Nanobody variants against UPF0213 protein JT31_14965

The target is UPF0213 protein JT31_14965, from Gammaproteobacteria.

Target sequence: MTSWYLYLIRCTDNRLYTGITTDVERRFAQHQAGKGAKALRGKGELALVFSQAVGDRSLALRAEYRIKQLSKAEKERLVGGKMPLEDLLASLQGKTR

Starting nanobody, numbered sequentially along the chain: EVQLLESGGGLVQPGGSLRLSCAASGFDVGWQVMSWVRQAPGKGPEWVSGITGNGGTTWYAASVKGRFTISRDNSKNTLYLQMNSLRAEDTAVYYCARAMILNIRSGKYPRGQGTLVTVSS

Modelled complex:
Amino acid sequence: MTSWYLYLIRCTDNRLYTGITTDVERRFAQHQAGKGAKALRGKGELALVFSQAVGDRSLALRAEYRIKQLSKAEKERLVGGKMPLEDLLASLQGKTR
Amino acid sequence: EVQLLESGGGLVQPGGSLRLSCAASGFDVGWQVMSWVRQAPGKGPEWVSGITGNGGTTWYAASVKGRFTISRDNSKNTLYLQMNSLRAEDTAVYYCARAMILNIRSGKYPRGQGTLVTVSS
Repeated sequence: MTSWYLYLIRCTDNRLYTGITTDVERRFAQHQAGKGAKALRGKGELALVFSQAVGDRSLALRAEYRIKQLSKAEKERLVGGKMPLEDLLASLQGKTR
Repeated sequence: EVQLLESGGGLVQPGGSLRLSCAASGFDVGWQVMSWVRQAPGKGPEWVSGITGNGGTTWYAASVKGRFTISRDNSKNTLYLQMNSLRAEDTAVYYCARAMILNIRSGKYPRGQGTLVTVSS
């Protein structure tokens, strides 16, 4: 069973990039080498600041969408541990509406 | 402010072991992606090992995999690096950092002052 991870990368300009993958180490290395997301190319030194298992691909895609809608301040609370991802995941799994 | 204090370095023979500690304040290590980074004399920084928050996944550079173990104790807000089977090439100043940065080019990431590990016969 392959688990999907949600991760956040901090750029040198202090912006946060949200992504999902089954292999965070490999994907982050691709981003750093300029072989990943176009939004991260040319952004200089990248720092992986958040990584957490989510579950299956469908849940990960939904989580990614919800995290991308957050403000910068809310993403910073997620990174700092002040906004538990577990609560978001439970909401997504327990809701059908 | 975030503060990180590395300790546990010293002189050790090849094949020996050391455990490094990183005492943190200003944040909870259990919620953060944390890393060990080392810088050998005259070389650029090299990422060594990382651990994700929430008891998450551990990662290791190929050069240390199987010999080094990263861990943390959230009750003491402290990150650890157990280093076994040490080699001369492991000689470096070791730093803990509040992020994982695979291609380190600057010294601008949050880190402590470092602890020197010397592996020599």

All structures and binding outcomes here are computed predictions, not measurements.

Round 1. When introduced into the starting binder, our first reference, N54G is predicted to impair binding. N54, in CDR2, only grazes target Q52, yet the glycine variant cannot be placed reliably on the target. So light a contact hardly explains the loss, though glycine may make the loop too flexible.

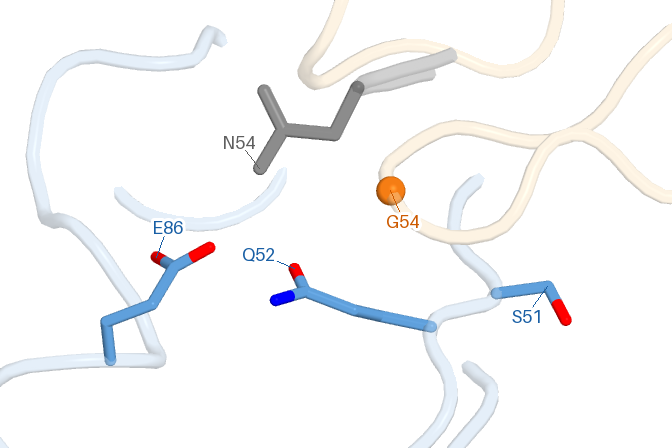
Binder change N54G, with the old residue in gray, the new in orange, and target S51, Q52 and E86 in blue. The close-ups each come from a single predicted structure, whose polar contacts are dashed; the text follows the consensus of the predictions, so the two can differ.

Round 2. With the reference as the baseline, W31Q lowers predicted affinity. The CDR1 tryptophan lies against target G81, while glutamine leaves the binding geometry uncertain. A glycine exposes its backbone, which a broad, flat ring probably covers better than a flexible amide does. W31 stays.

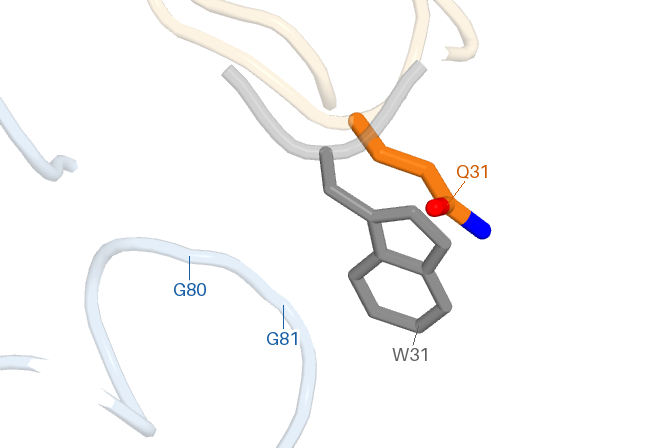
W31Q beside target G80 and G81.

Round 3. Binding is modelled for the variant combining T52Q and M100L, and the result is a loss. In the reference, T52 in CDR2 meets target S51, while M100 in CDR3 rests on target F28 and L48 and shares a backbone hydrogen bond with the latter. The variant yields no dependable complex. Both changes are dropped, though neither can be blamed alone.

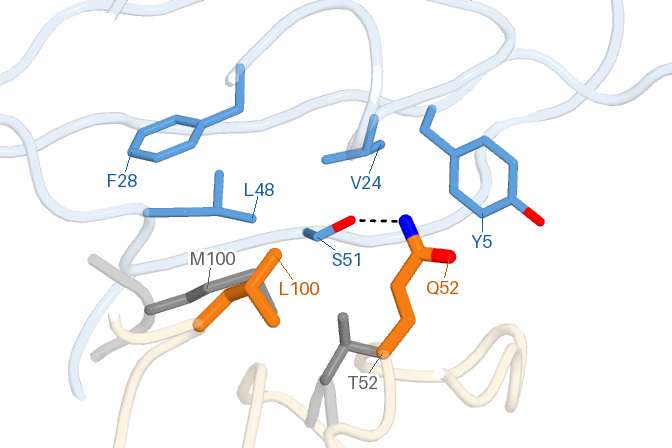
T52Q and M100L with target Y5, V24, F28, L48 and S51.

Round 4. In this binder, W59N is expected to weaken binding. W59, in CDR2, spans V24 and E25 on a target helix and L48 on a target strand. Asparagine is likely too short and polar to cover that patch, and the variant has no clear docking position. The reference stands.

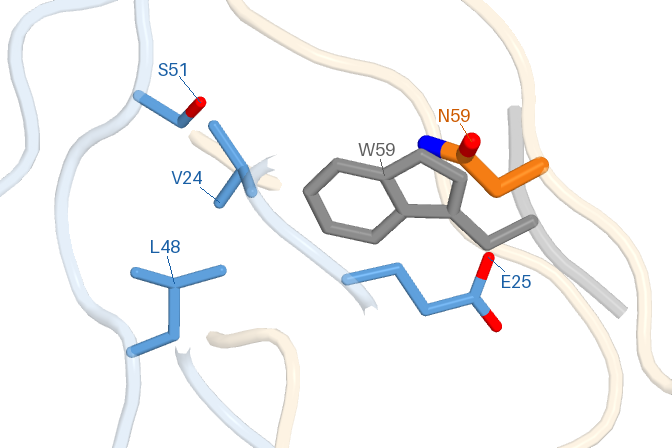
W59N near target V24, E25, L48 and S51.

Round 5. Relative to the reference, G55E raises predicted affinity greatly. This CDR2 glycine has no consistent target contact, whereas glutamate just reaches target Y5 and A53. These faint contacts do not account for so large a gain; replacing glycine may also steady the loop. The variant becomes the reference.

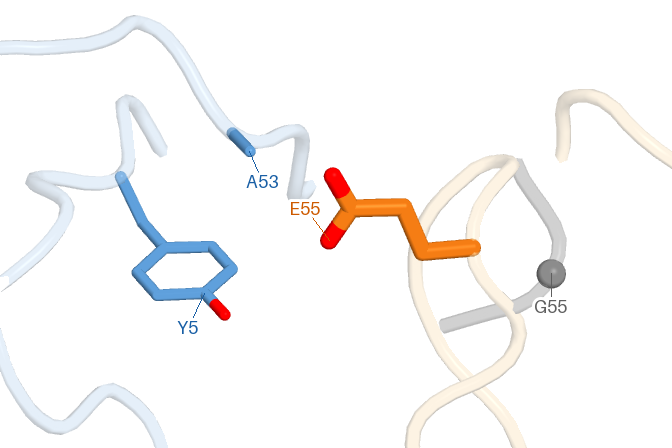
G55E near target Y5 and A53, with the old binder overlaid on the new pose.

Round 6. For V33H, the computed result is a large loss of binding. V33, in CDR1, sits against the largely hydrophobic target strand at L48, V49 and F50. With histidine, no convincing arrangement emerges, plausibly because a bigger, polar ring fits poorly there. Valine is retained.

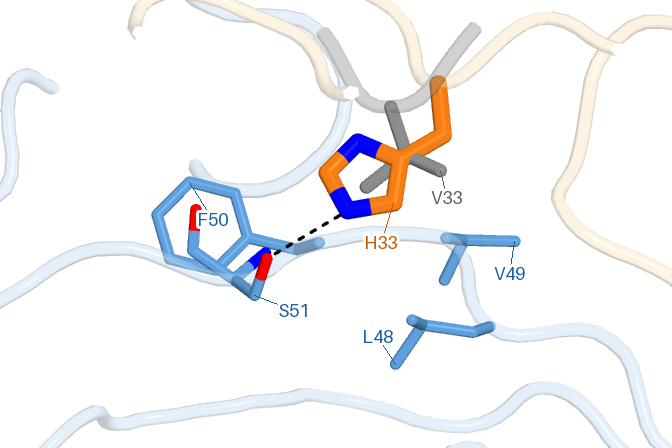
V33H against target L48, V49, F50 and S51.

Round 7. Introduced together, D28Y and I104P improve predicted binding, and both are carried forward. In CDR1, D28 has no lasting contact, but Y28 forms a backbone-to-backbone hydrogen bond with target G81. In CDR3, residue 104 skims target E45 before and after.

Binder F27 now meets target G81, and binder W31 adds contact with target K82 and a backbone hydrogen bond to target Q52, while binder L102 leaves target A29. The gains cluster in CDR1, but this round cannot separate the two changes.

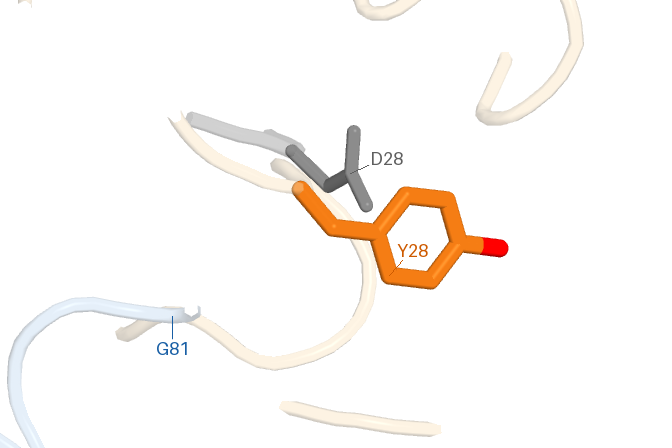
D28Y beside target G81.

Round 8. Against the new reference, R98G sharply lowers predicted affinity. R98, in CDR3, hydrogen-bonds to the backbone of target G80. Glycine cannot supply that bond, and the binder's placement becomes uncertain, suggesting that arginine anchors it to this target loop. R98 stays.

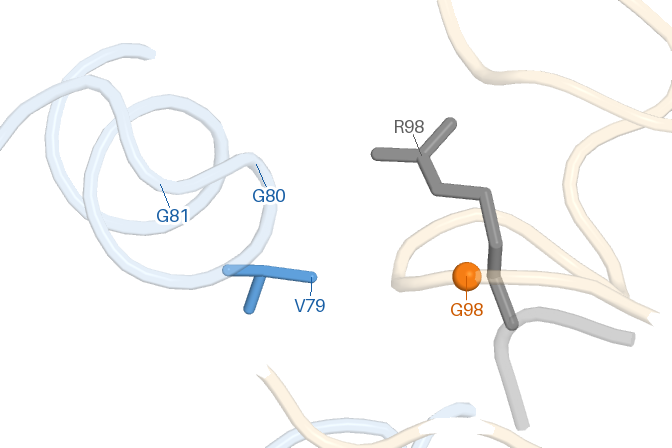
R98G with target V79, G80 and G81.

Round 9. Modelling the T52S variant gives a gain in binding, making it the reference. Serine keeps threonine's contact with target S51. Nearby, binder E55 now settles against target Y5 and Q52 and hydrogen-bonds to the backbone of target A53. Removing a methyl group may let CDR2 sit closer to the strand.

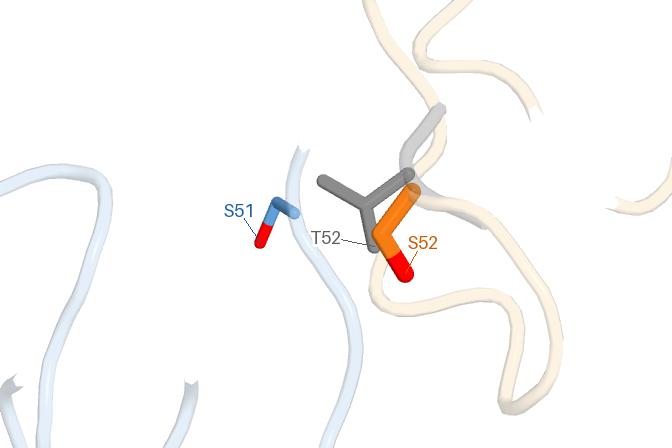
T52S next to target S51.

Round 10. Placed in this binder, G53Y is predicted to impair binding severely. Tyrosine preserves this CDR2 position's backbone hydrogen bond with target S51, adds contacts with target F50, Q52, P84 and L85, and bonds to the L85 backbone. However, binder W31 and Q32 lose hydrogen bonds to target Q52 and G81, respectively, and binder V33 leaves target L48. The ring seems to gain its contacts by displacing CDR1, and glycine stays.

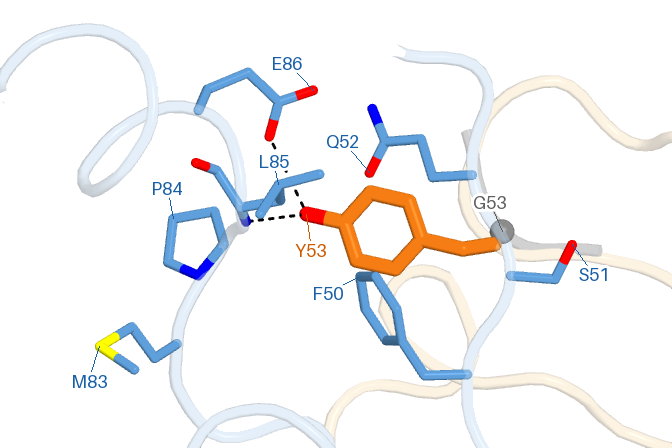
G53Y among target F50, S51, Q52, P84 and L85.

Round 11. Compared with the reference, the reversion E55G greatly lowers computed affinity. Glutamate by now contacts target Y5, Q52 and A53 and bonds to the A53 backbone, and glycine keeps none of this. The result agrees with round 5, and E55 remains.

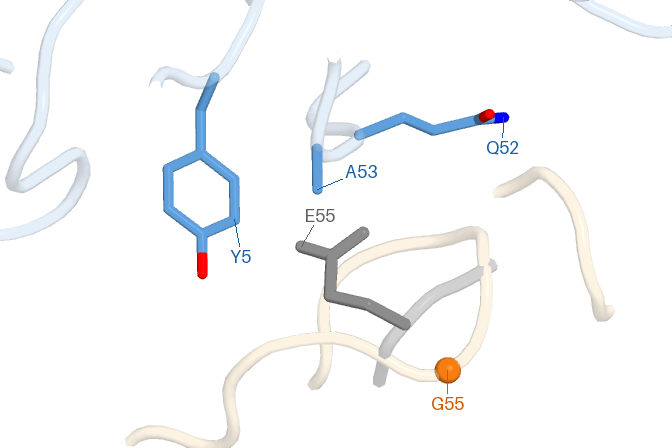
E55G with target Y5, Q52 and A53.

Round 12. For W31S, the prediction is a loss of binding. Tryptophan covers the target loop from G81 to P84, whereas serine merely brushes target G80 and G81. Binder F27, Y28 and Q32 also lose interactions with target G81. Taken with round 2, this suggests that the large ring seats much of CDR1. It is kept.

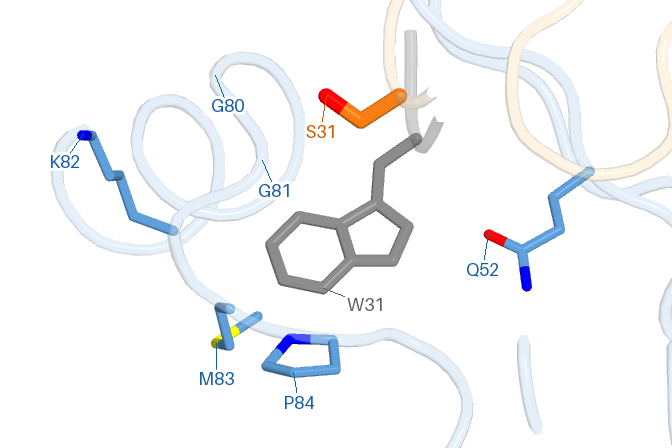
W31S beside target Q52 and the target loop from G80 to P84.

Round 13. When introduced into this binder, A99L has essentially no effect on predicted binding. The CDR3 alanine lightly touches target A47, L48 and V49. Leucine makes firmer contact with target A47, but binder Y109 loses its own contact there, so the effects may cancel. The reference keeps alanine.

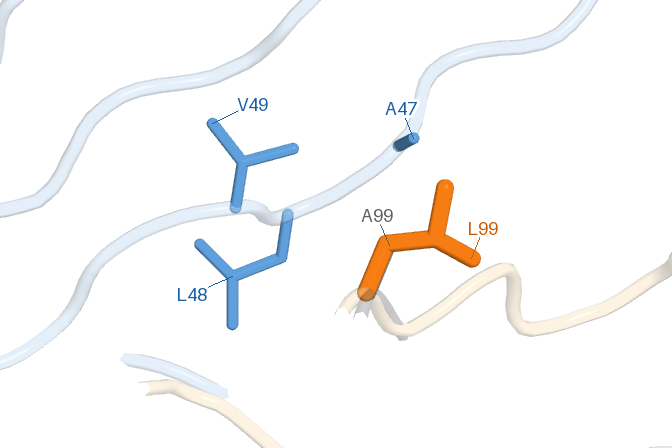
A99L near target A47, L48 and V49.

Round 14. With the reference as the baseline, S52Y lowers expected affinity steeply. Tyrosine still meets target S51 and also reaches target V24, and binder E55 gains a hydrogen bond to target Y5. Yet binder Y28 and Q32 lose their bonds to target G81, and binder W31 leaves target K82. Bulk here apparently shifts CDR1 away, consistent with serine outperforming threonine. S52 stays.

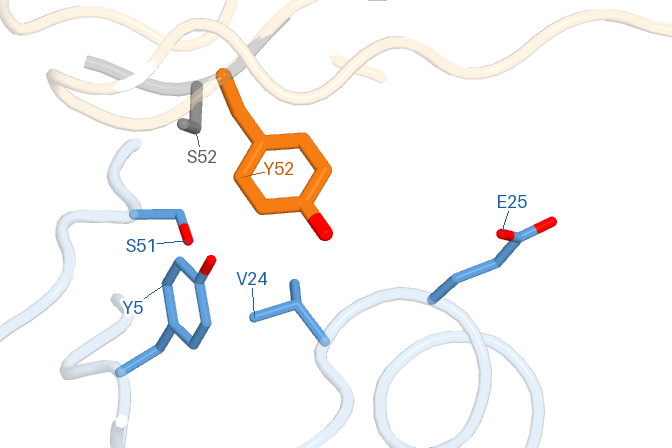
S52Y with target Y5, V24, E25 and S51.

Round 15. Binding is computed for N54H, and it falls below the reference. Either residue lies against target Q52, but with histidine, binder G53 and W31 lose their backbone hydrogen bonds to target S51 and Q52, respectively. Binder Q32 also stops packing against target G81. Since glycine fared poorly too, asparagine may best support the loop's shape, and it is retained.

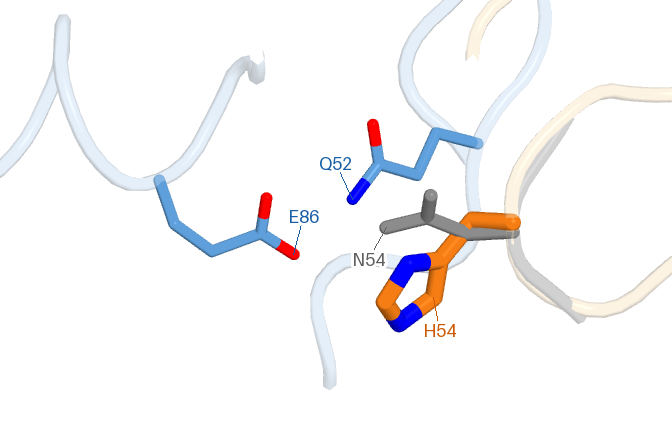
N54H near target Q52 and E86.

Round 16. Made together, G53S and T57N in CDR2 are predicted to impair binding greatly. S53 keeps the backbone pairing with target S51, adds a hydrogen bond to it and touches target F50. N57 packs against and hydrogen-bonds to target Y5, which T57 scarcely reached.

Meanwhile, binder E55 and Q32 lose packing against target Y5 and G81, respectively, and binder W31 loses its bond to target Q52. Crowding at position 53 would fit round 10, but either change could be responsible. Neither is kept.

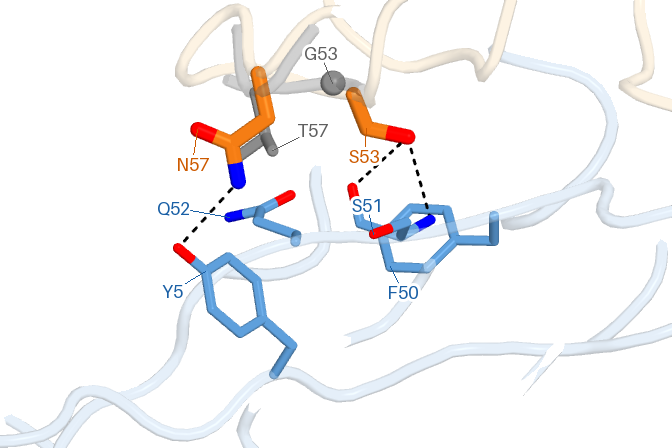
G53S and T57N with target Y5, F50, S51 and Q52.

Round 17. Set against the reference, P104A keeps predicted affinity near baseline. Both residues only graze target E45, and binder Y109 loses contact with target A47 at no evident cost. Proline stays, although its rigid ring appears unnecessary at this CDR3 position.

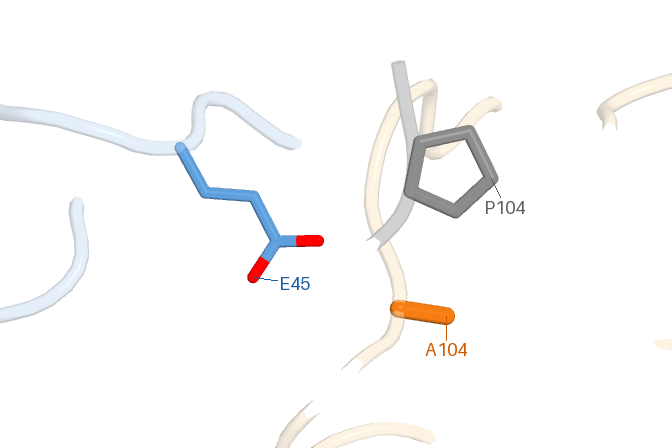
P104A beside target E45.

Round 18. For S106R, modelled binding is about level with the reference, which stands. Arginine might be expected to pair with target E45, but like serine it makes only glancing contact from this part of CDR3. A nearby opposite charge does not guarantee a salt bridge.

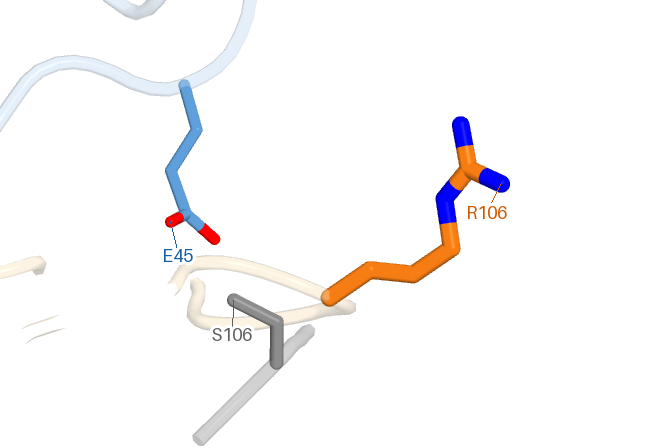
S106R beside target E45.

Round 19. In this binder, W59R strongly impairs predicted binding. Arginine keeps contact with target E25 but gives up target V24 and L48. Binder N54 trades its contact with target Q52 for a hydrogen bond to target E86, binder F27 leaves target G81, and binder W31 loses its bond to target Q52. As in round 4, hydrophobic coverage seems to be what matters, and tryptophan stays.

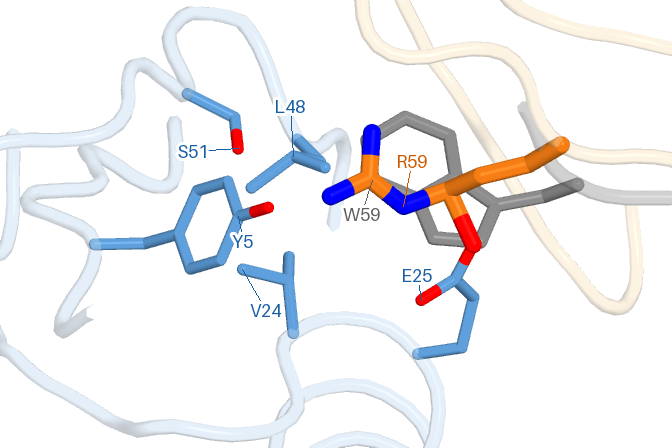
W59R among target Y5, V24, E25, L48 and S51.

The best design overall comes from round 9 and carries D28Y, T52S, G55E and I104P. It is predicted to bind far better than the start, and its interface is modelled with confidence.

Final sequence: EVQLLESGGGLVQPGGSLRLSCAASGFYVGWQVMSWVRQAPGKGPEWVSGISGNEGTTWYAASVKGRFTISRDNSKNTLYLQMNSLRAEDTAVYYCARAMILNPRSGKYPRGQGTLVTVSS

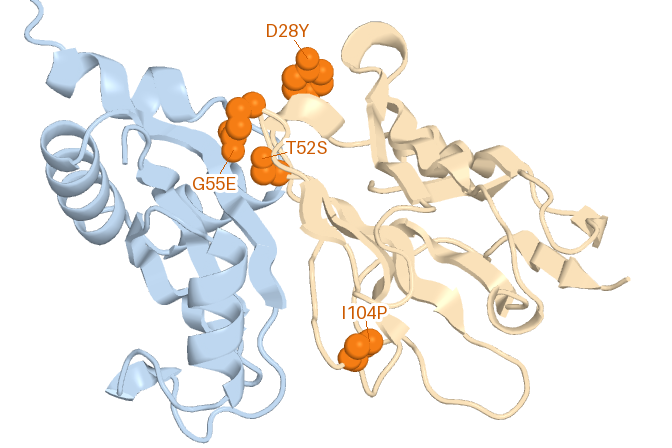
The final complex, with the target in pale blue, the binder in pale orange and side chains that differ from the start as orange spheres.

What does this target want from a binder? At target V79 to P84, the predictions favor a broad aromatic side chain at binder position 31, with binder Q32 and R98 donating hydrogen bonds to the target backbone. Binder Y28 adds a backbone bond, though its benefit is seen only together with I104P. Around target L48, they favor hydrophobic cover from the binder: compact valine at 33 and tryptophan at 59. Binder M100 also packs here, but is never changed alone.

Along target S51 to A53, the predictions favor a close-fitting CDR2, with small serine at 52, glycine at 53, asparagine at 54 and glutamate at 55 to pack and accept a hydrogen bond. Binder positions 99, 104 and 106 tolerate the replacements tried.

The predictions argue against removing the binder's W31, E55, W59 or R98, putting a polar ring at 33, or adding bulk at 52 or 53. Larger residues there can gain local contacts while CDR1 loses its own, so judge each change across the whole interface.